Client: A tryptophan sits in a loop of my target, beside a helix rich in leucine and lysine. The target is a DUF1919 domain-containing protein from Streptococcus, possibly just one domain of it, and the binder is a 67-residue helical minibinder.

Target: MNVIKKKYRQLLRLFLNKKNRNAILKNEEPCSIISSNCIGGVILHELGMPFNTPTINLYMEPKSYLTFVSNLQYYLKVPLEEKEVNLGYPVGHLNDEVTIHFLHYENFSQAKYKWEERAKRVNFNRLYFILTDRDGLTQEDAVRFDNLPYENKVLLACSDFPGIKNIHNFGPNYREGESIVDLCQYKSWFSGRRFIDDFDYVDFINNYSLEKSGNHE

Starting binder: SSTPEEEAIEMKILQDGLAELIGIFGKNGDEALKSMSEEDKKAVVKLISILYPLAIKYFVIPDLKKQ

Folding the sequences together gives this model.
Amino acid sequence: MNVIKKKYRQLLRLFLNKKNRNAILKNEEPCSIISSNCIGGVILHELGMPFNTPTINLYMEPKSYLTFVSNLQYYLKVPLEEKEVNLGYPVGHLNDEVTIHFLHYENFSQAKYKWEERAKRVNFNRLYFILTDRDGLTQEDAVRFDNLPYENKVLLACSDFPGIKNIHNFGPNYREGESIVDLCQYKSWFSGRRFIDDFDYVDFINNYSLEKSGNHE
Amino acid sequence: SSTPEEEAIEMKILQDGLAELIGIFGKNGDEALKSMSEEDKKAVVKLISILYPLAIKYFVIPDLKKQ
């Protein structure tokens, strides 16, 4: 029973991912997604793209994420240090200003190695920023995100945030308590679709903008 | 080592098999699975086992090992 469900879902997912990969426009610049949680890494994995970003298999609370991305070049060079907490997974910090939860890492040494190696891969010529409405995101946090000087950013949410332009609203059916549902999860075993598939991340990746002068082509 | 003719045959097997499974499970996979005989379940498992290596061959980008 579970074998049929799992294998069929995997088969469907391989097919769906092939369709999405075929829709990705060729680009010489490697894509770097800076994400507040695992969803950025999932998108890269599903599209068959290398992990040119340190934000893989981890999460940051909104305020840590916002601090991190507000001074990205600086924080990518700050040594990752261990934060001694009893949470059952490694926790790191950058200058006591950014806390990083390495949920899917065996130990801090593994997390530090991967973080620092992947941080070197970030391509500042093709940055995308994803903030997810989880872990206590407030209206103030959403405003701070929307005002960042990045063209290619999105807040993934299940409700409107007044005045926020860079948002994808999945609708209220995607609410789980105070947060949006875990977008990495599958909707059902027989559809092969994840919740994230209701966001057109192929279009998001393809429509990278470098425009900063008001020249519209 | 496979030829264009062999690849065309394999792609047809993959496409036809996937369409059959989608027809079986697509609207309500839980109800479909509940209604299957043990013989039908074995046939579905066998079909999936045939299709999965083909899906890996034709749908997966080979250079994912550097993650």

Consultant: That tryptophan is the target's Trp189. Every structure and every effect on binding here is computed, not measured, and reflects how a prediction rates the interface.

Client: What do the binder edits Phe25Gln and Val45Ile do together?

Consultant: Predicted affinity falls steeply, with no reliable binding pose. Phe25, in the binder's first helix, lies against the target's Ile4, Tyr8 and Trp189, and Val45, in the third, also meets Ile4. Polar glutamine may suit that greasy patch poorly, but the edits cannot be separated. The start remains the running best.

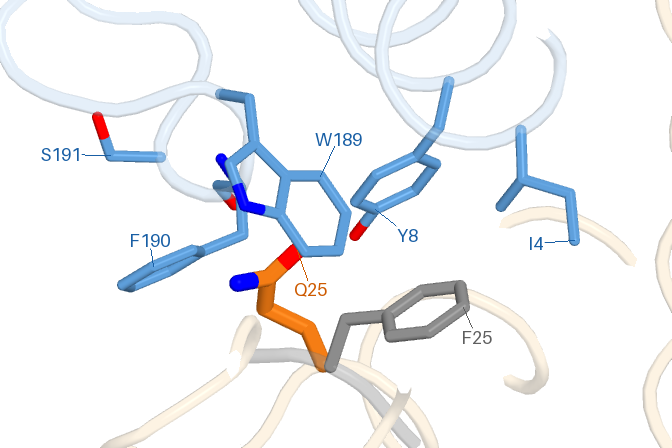
Phe25Gln overlaid on the earlier pose near the target's Ile4, Tyr8 and Trp189, with the old side chain gray, the new orange and target residues blue. Each close-up shows one of several predicted models, with close polar atoms joined by dashes; only those that persist from model to model count as bonds in the text.

Client: And Leu18Lys with Tyr58Leu?

Consultant: The pair brings a large fall in predicted affinity, and the binder's placement becomes uncertain. Its Leu18 rests on the target's Leu11 and Phe15, while Tyr58 only grazes the target's Lys18. A charge among hydrophobic residues could be costly, though either edit may be responsible.

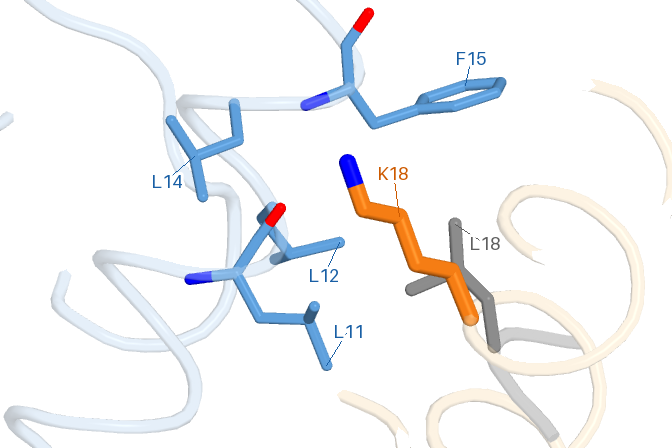
Leu18Lys superimposed on the earlier pose beside the target's Leu11 and Phe15.

Client: What about Tyr52Ile?

Consultant: Predicted affinity rises, and this variant becomes the running best. From the third helix, tyrosine contacts the target's Gln10; isoleucine adds Lys7 and Leu11. A compact aliphatic group probably nests better against that helix. The binder's Ala55 also gains the target's Leu14, while its Ile22 leaves the target's Leu12 and its Phe59 loses a backbone hydrogen bond to the target's Arg21.

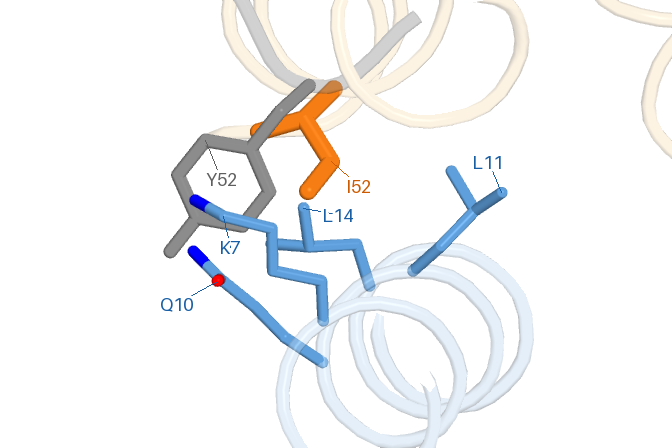
Tyr52Ile with the target's Lys7, Gln10, Leu11 and Leu14.

Client: With that carried forward, how does Ile61Glu fare?

Consultant: It sends predicted affinity sharply down, leaving no dependable pose. Ile61, late in the third helix, has no lasting target contact in the running best, so contacts don't explain this.

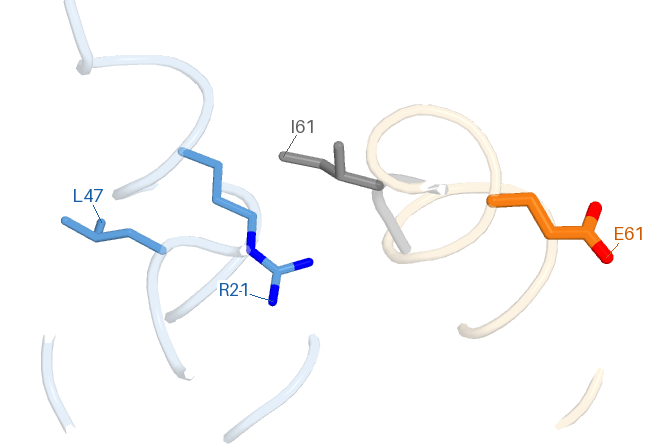
Ile61Glu placed on the earlier pose near the target's Arg21 and Leu47.

Client: What happens with Phe25Tyr?

Consultant: Predicted affinity falls. The ring still meets the target's Ile4, Tyr8 and Trp189, but the binder's Asp30 loses its salt bridge to the target's Lys5. The added hydroxyl may be awkward in this hydrophobic cluster and disturb its neighbours.

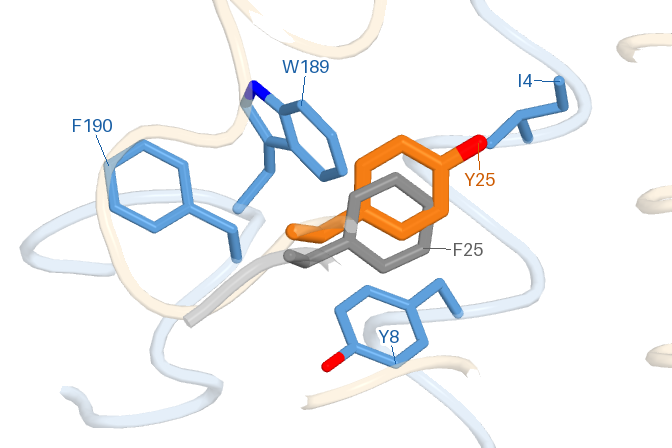
Phe25Tyr among the target's Ile4, Tyr8, Trp189 and Phe190.

Client: And Ala55Ile?

Consultant: The fall in predicted affinity is large, and no clear pose emerges. Ala55, on the third helix, sits against the target's Leu14. I infer that there is room for a methyl group but not a bulky, branched one.

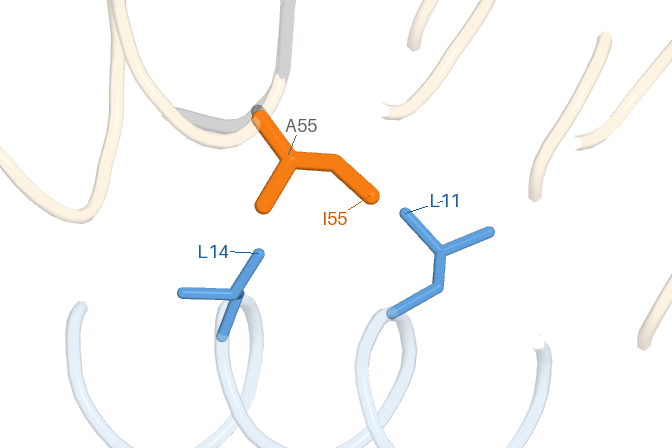
Ala55Ile overlaid on the earlier pose by the target's Leu11 and Leu14.

Client: How about Leu18Tyr plus Leu21Trp?

Consultant: Predicted affinity falls a long way, without a trustworthy pose. Both leucines belong to the first helix, with Leu18 on the target's Leu11 and Phe15, and Leu21 on its Tyr8. Large rings may crowd this surface, but neither is tested alone.

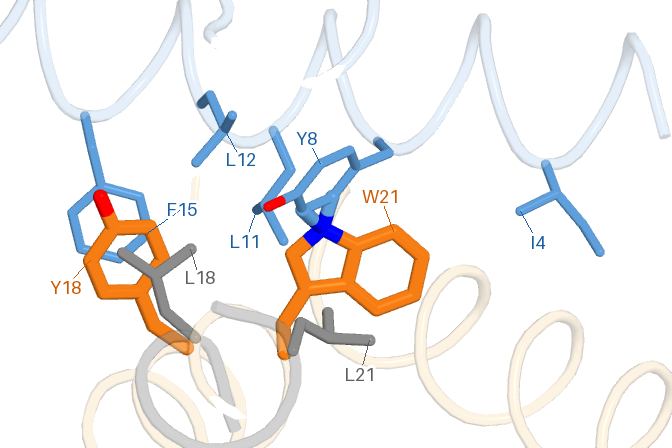
Leu18Tyr and Leu21Trp with the target's Tyr8, Leu11 and Phe15.

Client: Suppose Leu21Trp comes with Phe59Gln instead.

Consultant: Predicted affinity drops heavily, and the pose is again unresolved. Besides replacing the leucine on the target's Tyr8, this removes a third-helix ring from the target's Phe15 and Lys18. Tryptophan is common to both variants, which makes it suspect without proving it harmful.

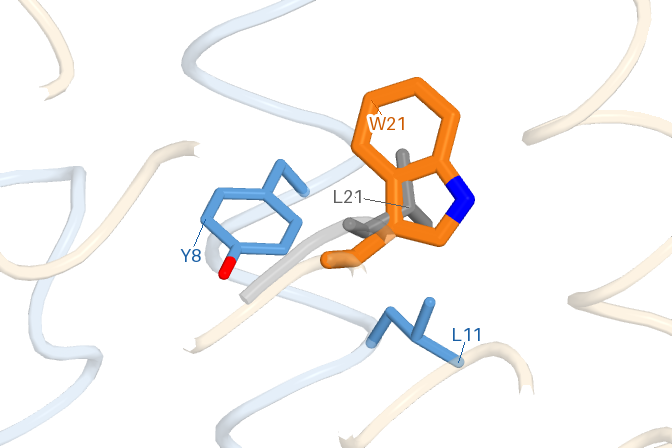
Leu21Trp superimposed on the earlier pose near the target's Tyr8 and Leu11.

Client: What does Gly29Phe do?

Consultant: It causes a steep fall in predicted affinity, with no convincing complex. Gly29, in the second helix, just brushes the target's Trp189 and Phe190. Having no side chain probably lets the helix approach that loop, where a ring would get in the way.

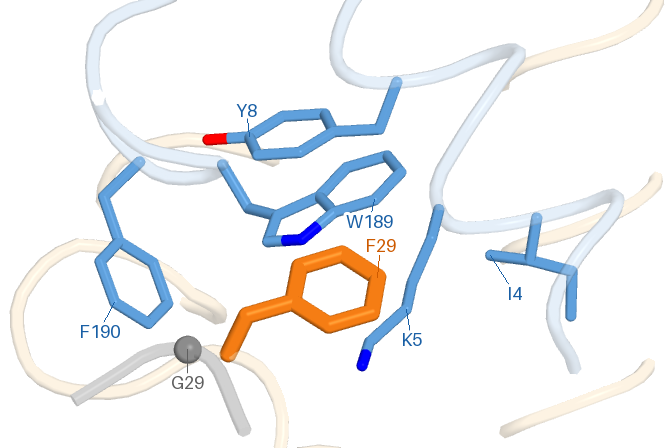
Gly29Phe with the target's Tyr8, Trp189 and Phe190.

Client: And Ile48Asp?

Consultant: Predicted affinity falls sharply, and the binder finds no settled position. Ile48, in the third helix, lies against the target's Lys7 and Tyr8. Although lysine is positive, this spot seems to need hydrocarbon against its long stem and the tyrosine ring, which a short acid cannot supply.

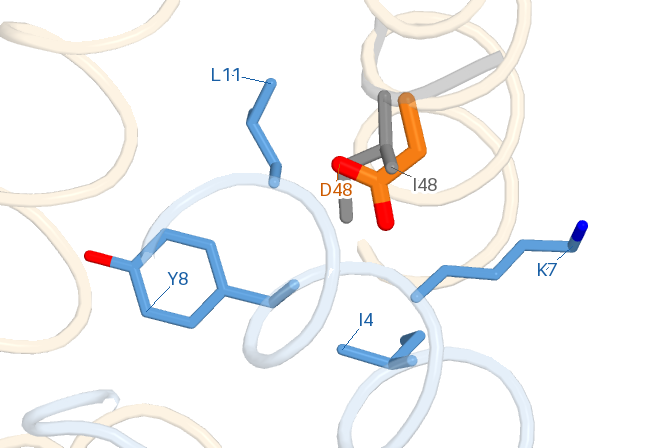
Ile48Asp placed on the earlier pose beside the target's Ile4, Lys7, Tyr8 and Leu11.

Client: What is the result of Phe59Met?

Consultant: A large fall in predicted affinity, with the pose left in doubt. Phe59 contacts the target's Phe15 and Lys18. Methionine is also hydrophobic, so the flat, rigid ring is probably what matters, a reading that also fits the earlier glutamine variant.

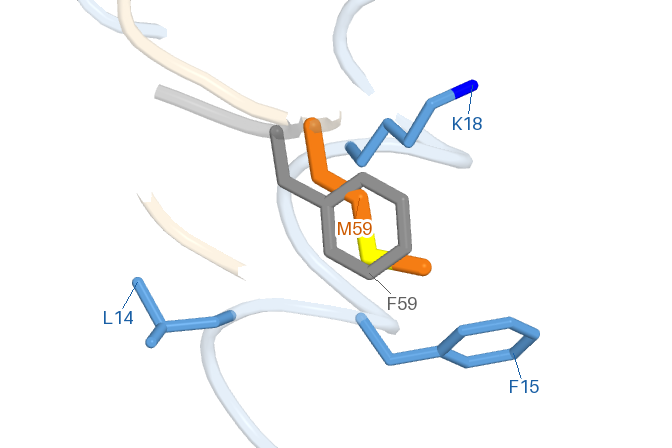
Phe59Met overlaid on the earlier pose near the target's Leu14, Phe15 and Lys18.

Client: How do Leu33Ala and Lys65Glu fare together?

Consultant: Predicted affinity falls markedly. Leu33, in the second helix, spans the target's Met1, Ile4, Lys5 and Trp189, whereas alanine reaches only Trp189. Position 65 makes no persistent target contact before or after. Lost packing is the likelier cause, though the charge reversal could contribute.

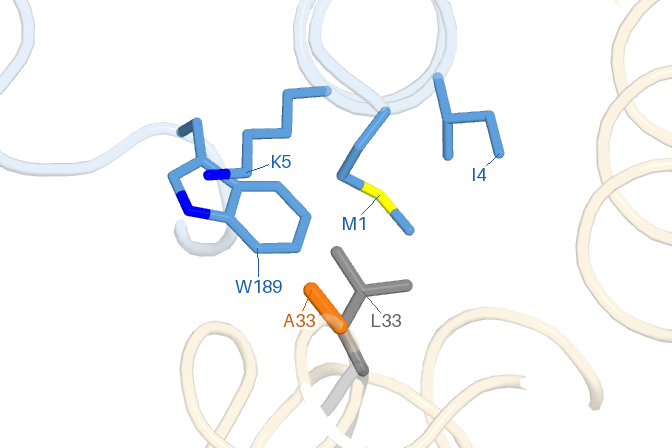
Leu33Ala with the target's Met1, Ile4, Lys5 and Trp189.

Client: What about Asp30Leu?

Consultant: Down goes predicted affinity, by a wide margin, and no firm pose remains. From the second helix, Asp30 forms a salt bridge with the target's Lys5 and a hydrogen bond to its Trp189. Leucine can make neither, which suggests that these polar links help position the binder.

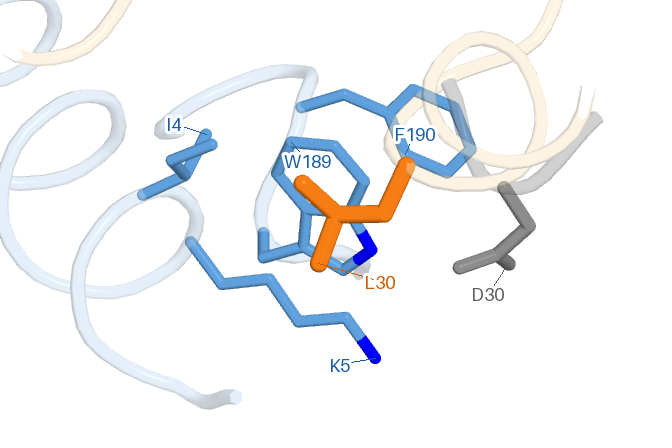
Asp30Leu superimposed on the earlier pose by the target's Lys5 and Trp189.

Client: And Ile52Leu?

Consultant: Predicted affinity is essentially unchanged, so isoleucine stays. Leucine keeps the target's Gln10 and Leu11 but gives up Lys7. That contact looks dispensable here; what both aliphatic residues offer over tyrosine may be their fit against Leu11.

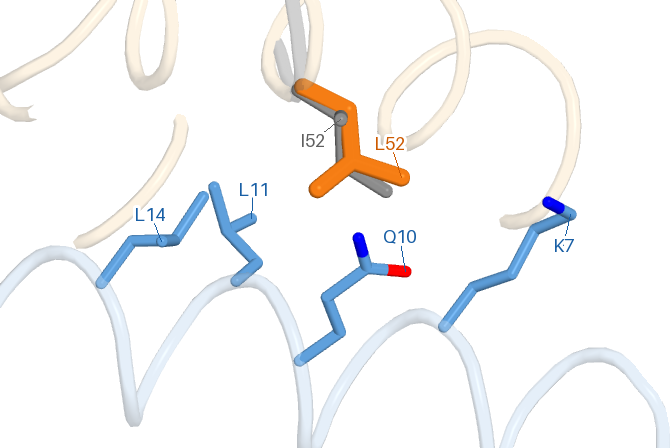
Ile52Leu beside the target's Lys7, Gln10, Leu11 and Leu14.

Client: What comes of Leu18His with Ser49Asp?

Consultant: They bring a rise in predicted affinity, and both carry into the new running best. Histidine keeps the target's Phe15 but loses Leu11. On the third helix, Ser49 has no stable target contact, while aspartate leans on the target's Lys7 and forms a salt bridge with it. That bridge is a plausible source of the gain, but neither edit is isolated.

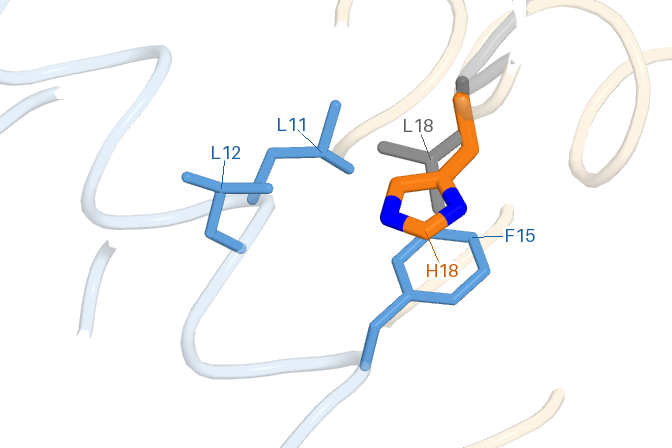
Leu18His near the target's Leu11, Leu12 and Phe15.

Client: And Gln15Thr with Phe25His?

Consultant: Predicted affinity falls far below that of the running best, with no credible pose. In the first helix, Gln15 only skims the target's Phe15, while Phe25 covers its Ile4, Tyr8 and Trp189. Histidine is smaller and more polar, and every more polar replacement here accompanies a fall, though the threonine may share responsibility.

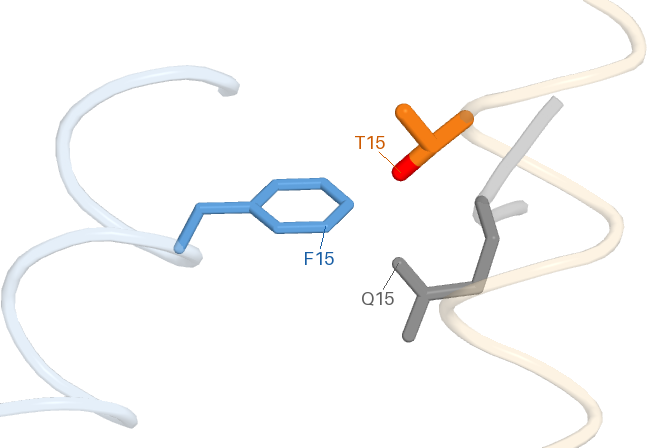
Gln15Thr placed on the earlier pose beside the target's Phe15.

Client: Which design is best overall?

Consultant: The one carrying Leu18His, Ser49Asp and Tyr52Ile. Its predicted affinity is far above the start's, and its interface is modelled with confidence.

Final binder: SSTPEEEAIEMKILQDGHAELIGIFGKNGDEALKSMSEEDKKAVVKLIDILIPLAIKYFVIPDLKKQ

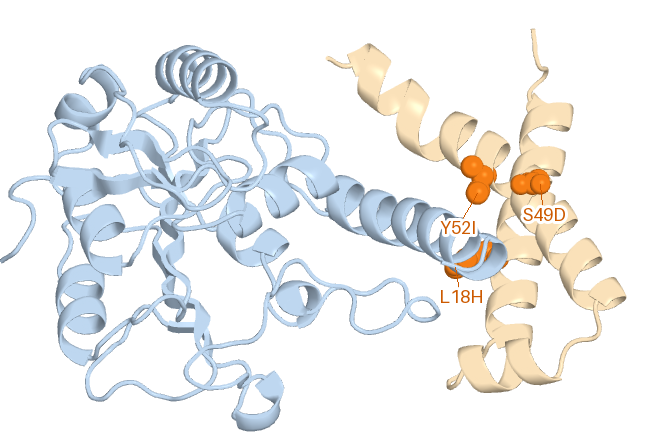
The whole final complex, with the target pale blue, the binder pale orange and side chains that differ from the start as orange spheres.

Client: So what does this target want from a binder?

Consultant: The predictions favor hydrophobic cover along the target's helix and over Trp189, edged with acids. Around Trp189, they favor binder phenylalanine at 25, glycine at 29, aspartate at 30 and, less certainly, leucine at 33. Along the helix, they favor isoleucine at 48, isoleucine or leucine at 52, little bulk at 55 and an aromatic ring at 59. Binder Leu21 and the His18 and Asp49 pair are worth keeping, though their separate contributions are unknown. The binder's Asp63, never edited, adds salt bridges to the target's Lys18 and Arg21.

The predictions argue against bulk at 29 or 55, added polarity at 25, and removing the acid at 30. Nor does a nearby positive residue always invite an acid: aspartate at 49 is modelled pairing with the target's Lys7, but aspartate at 48 and glutamate at 61 are both strongly disfavored.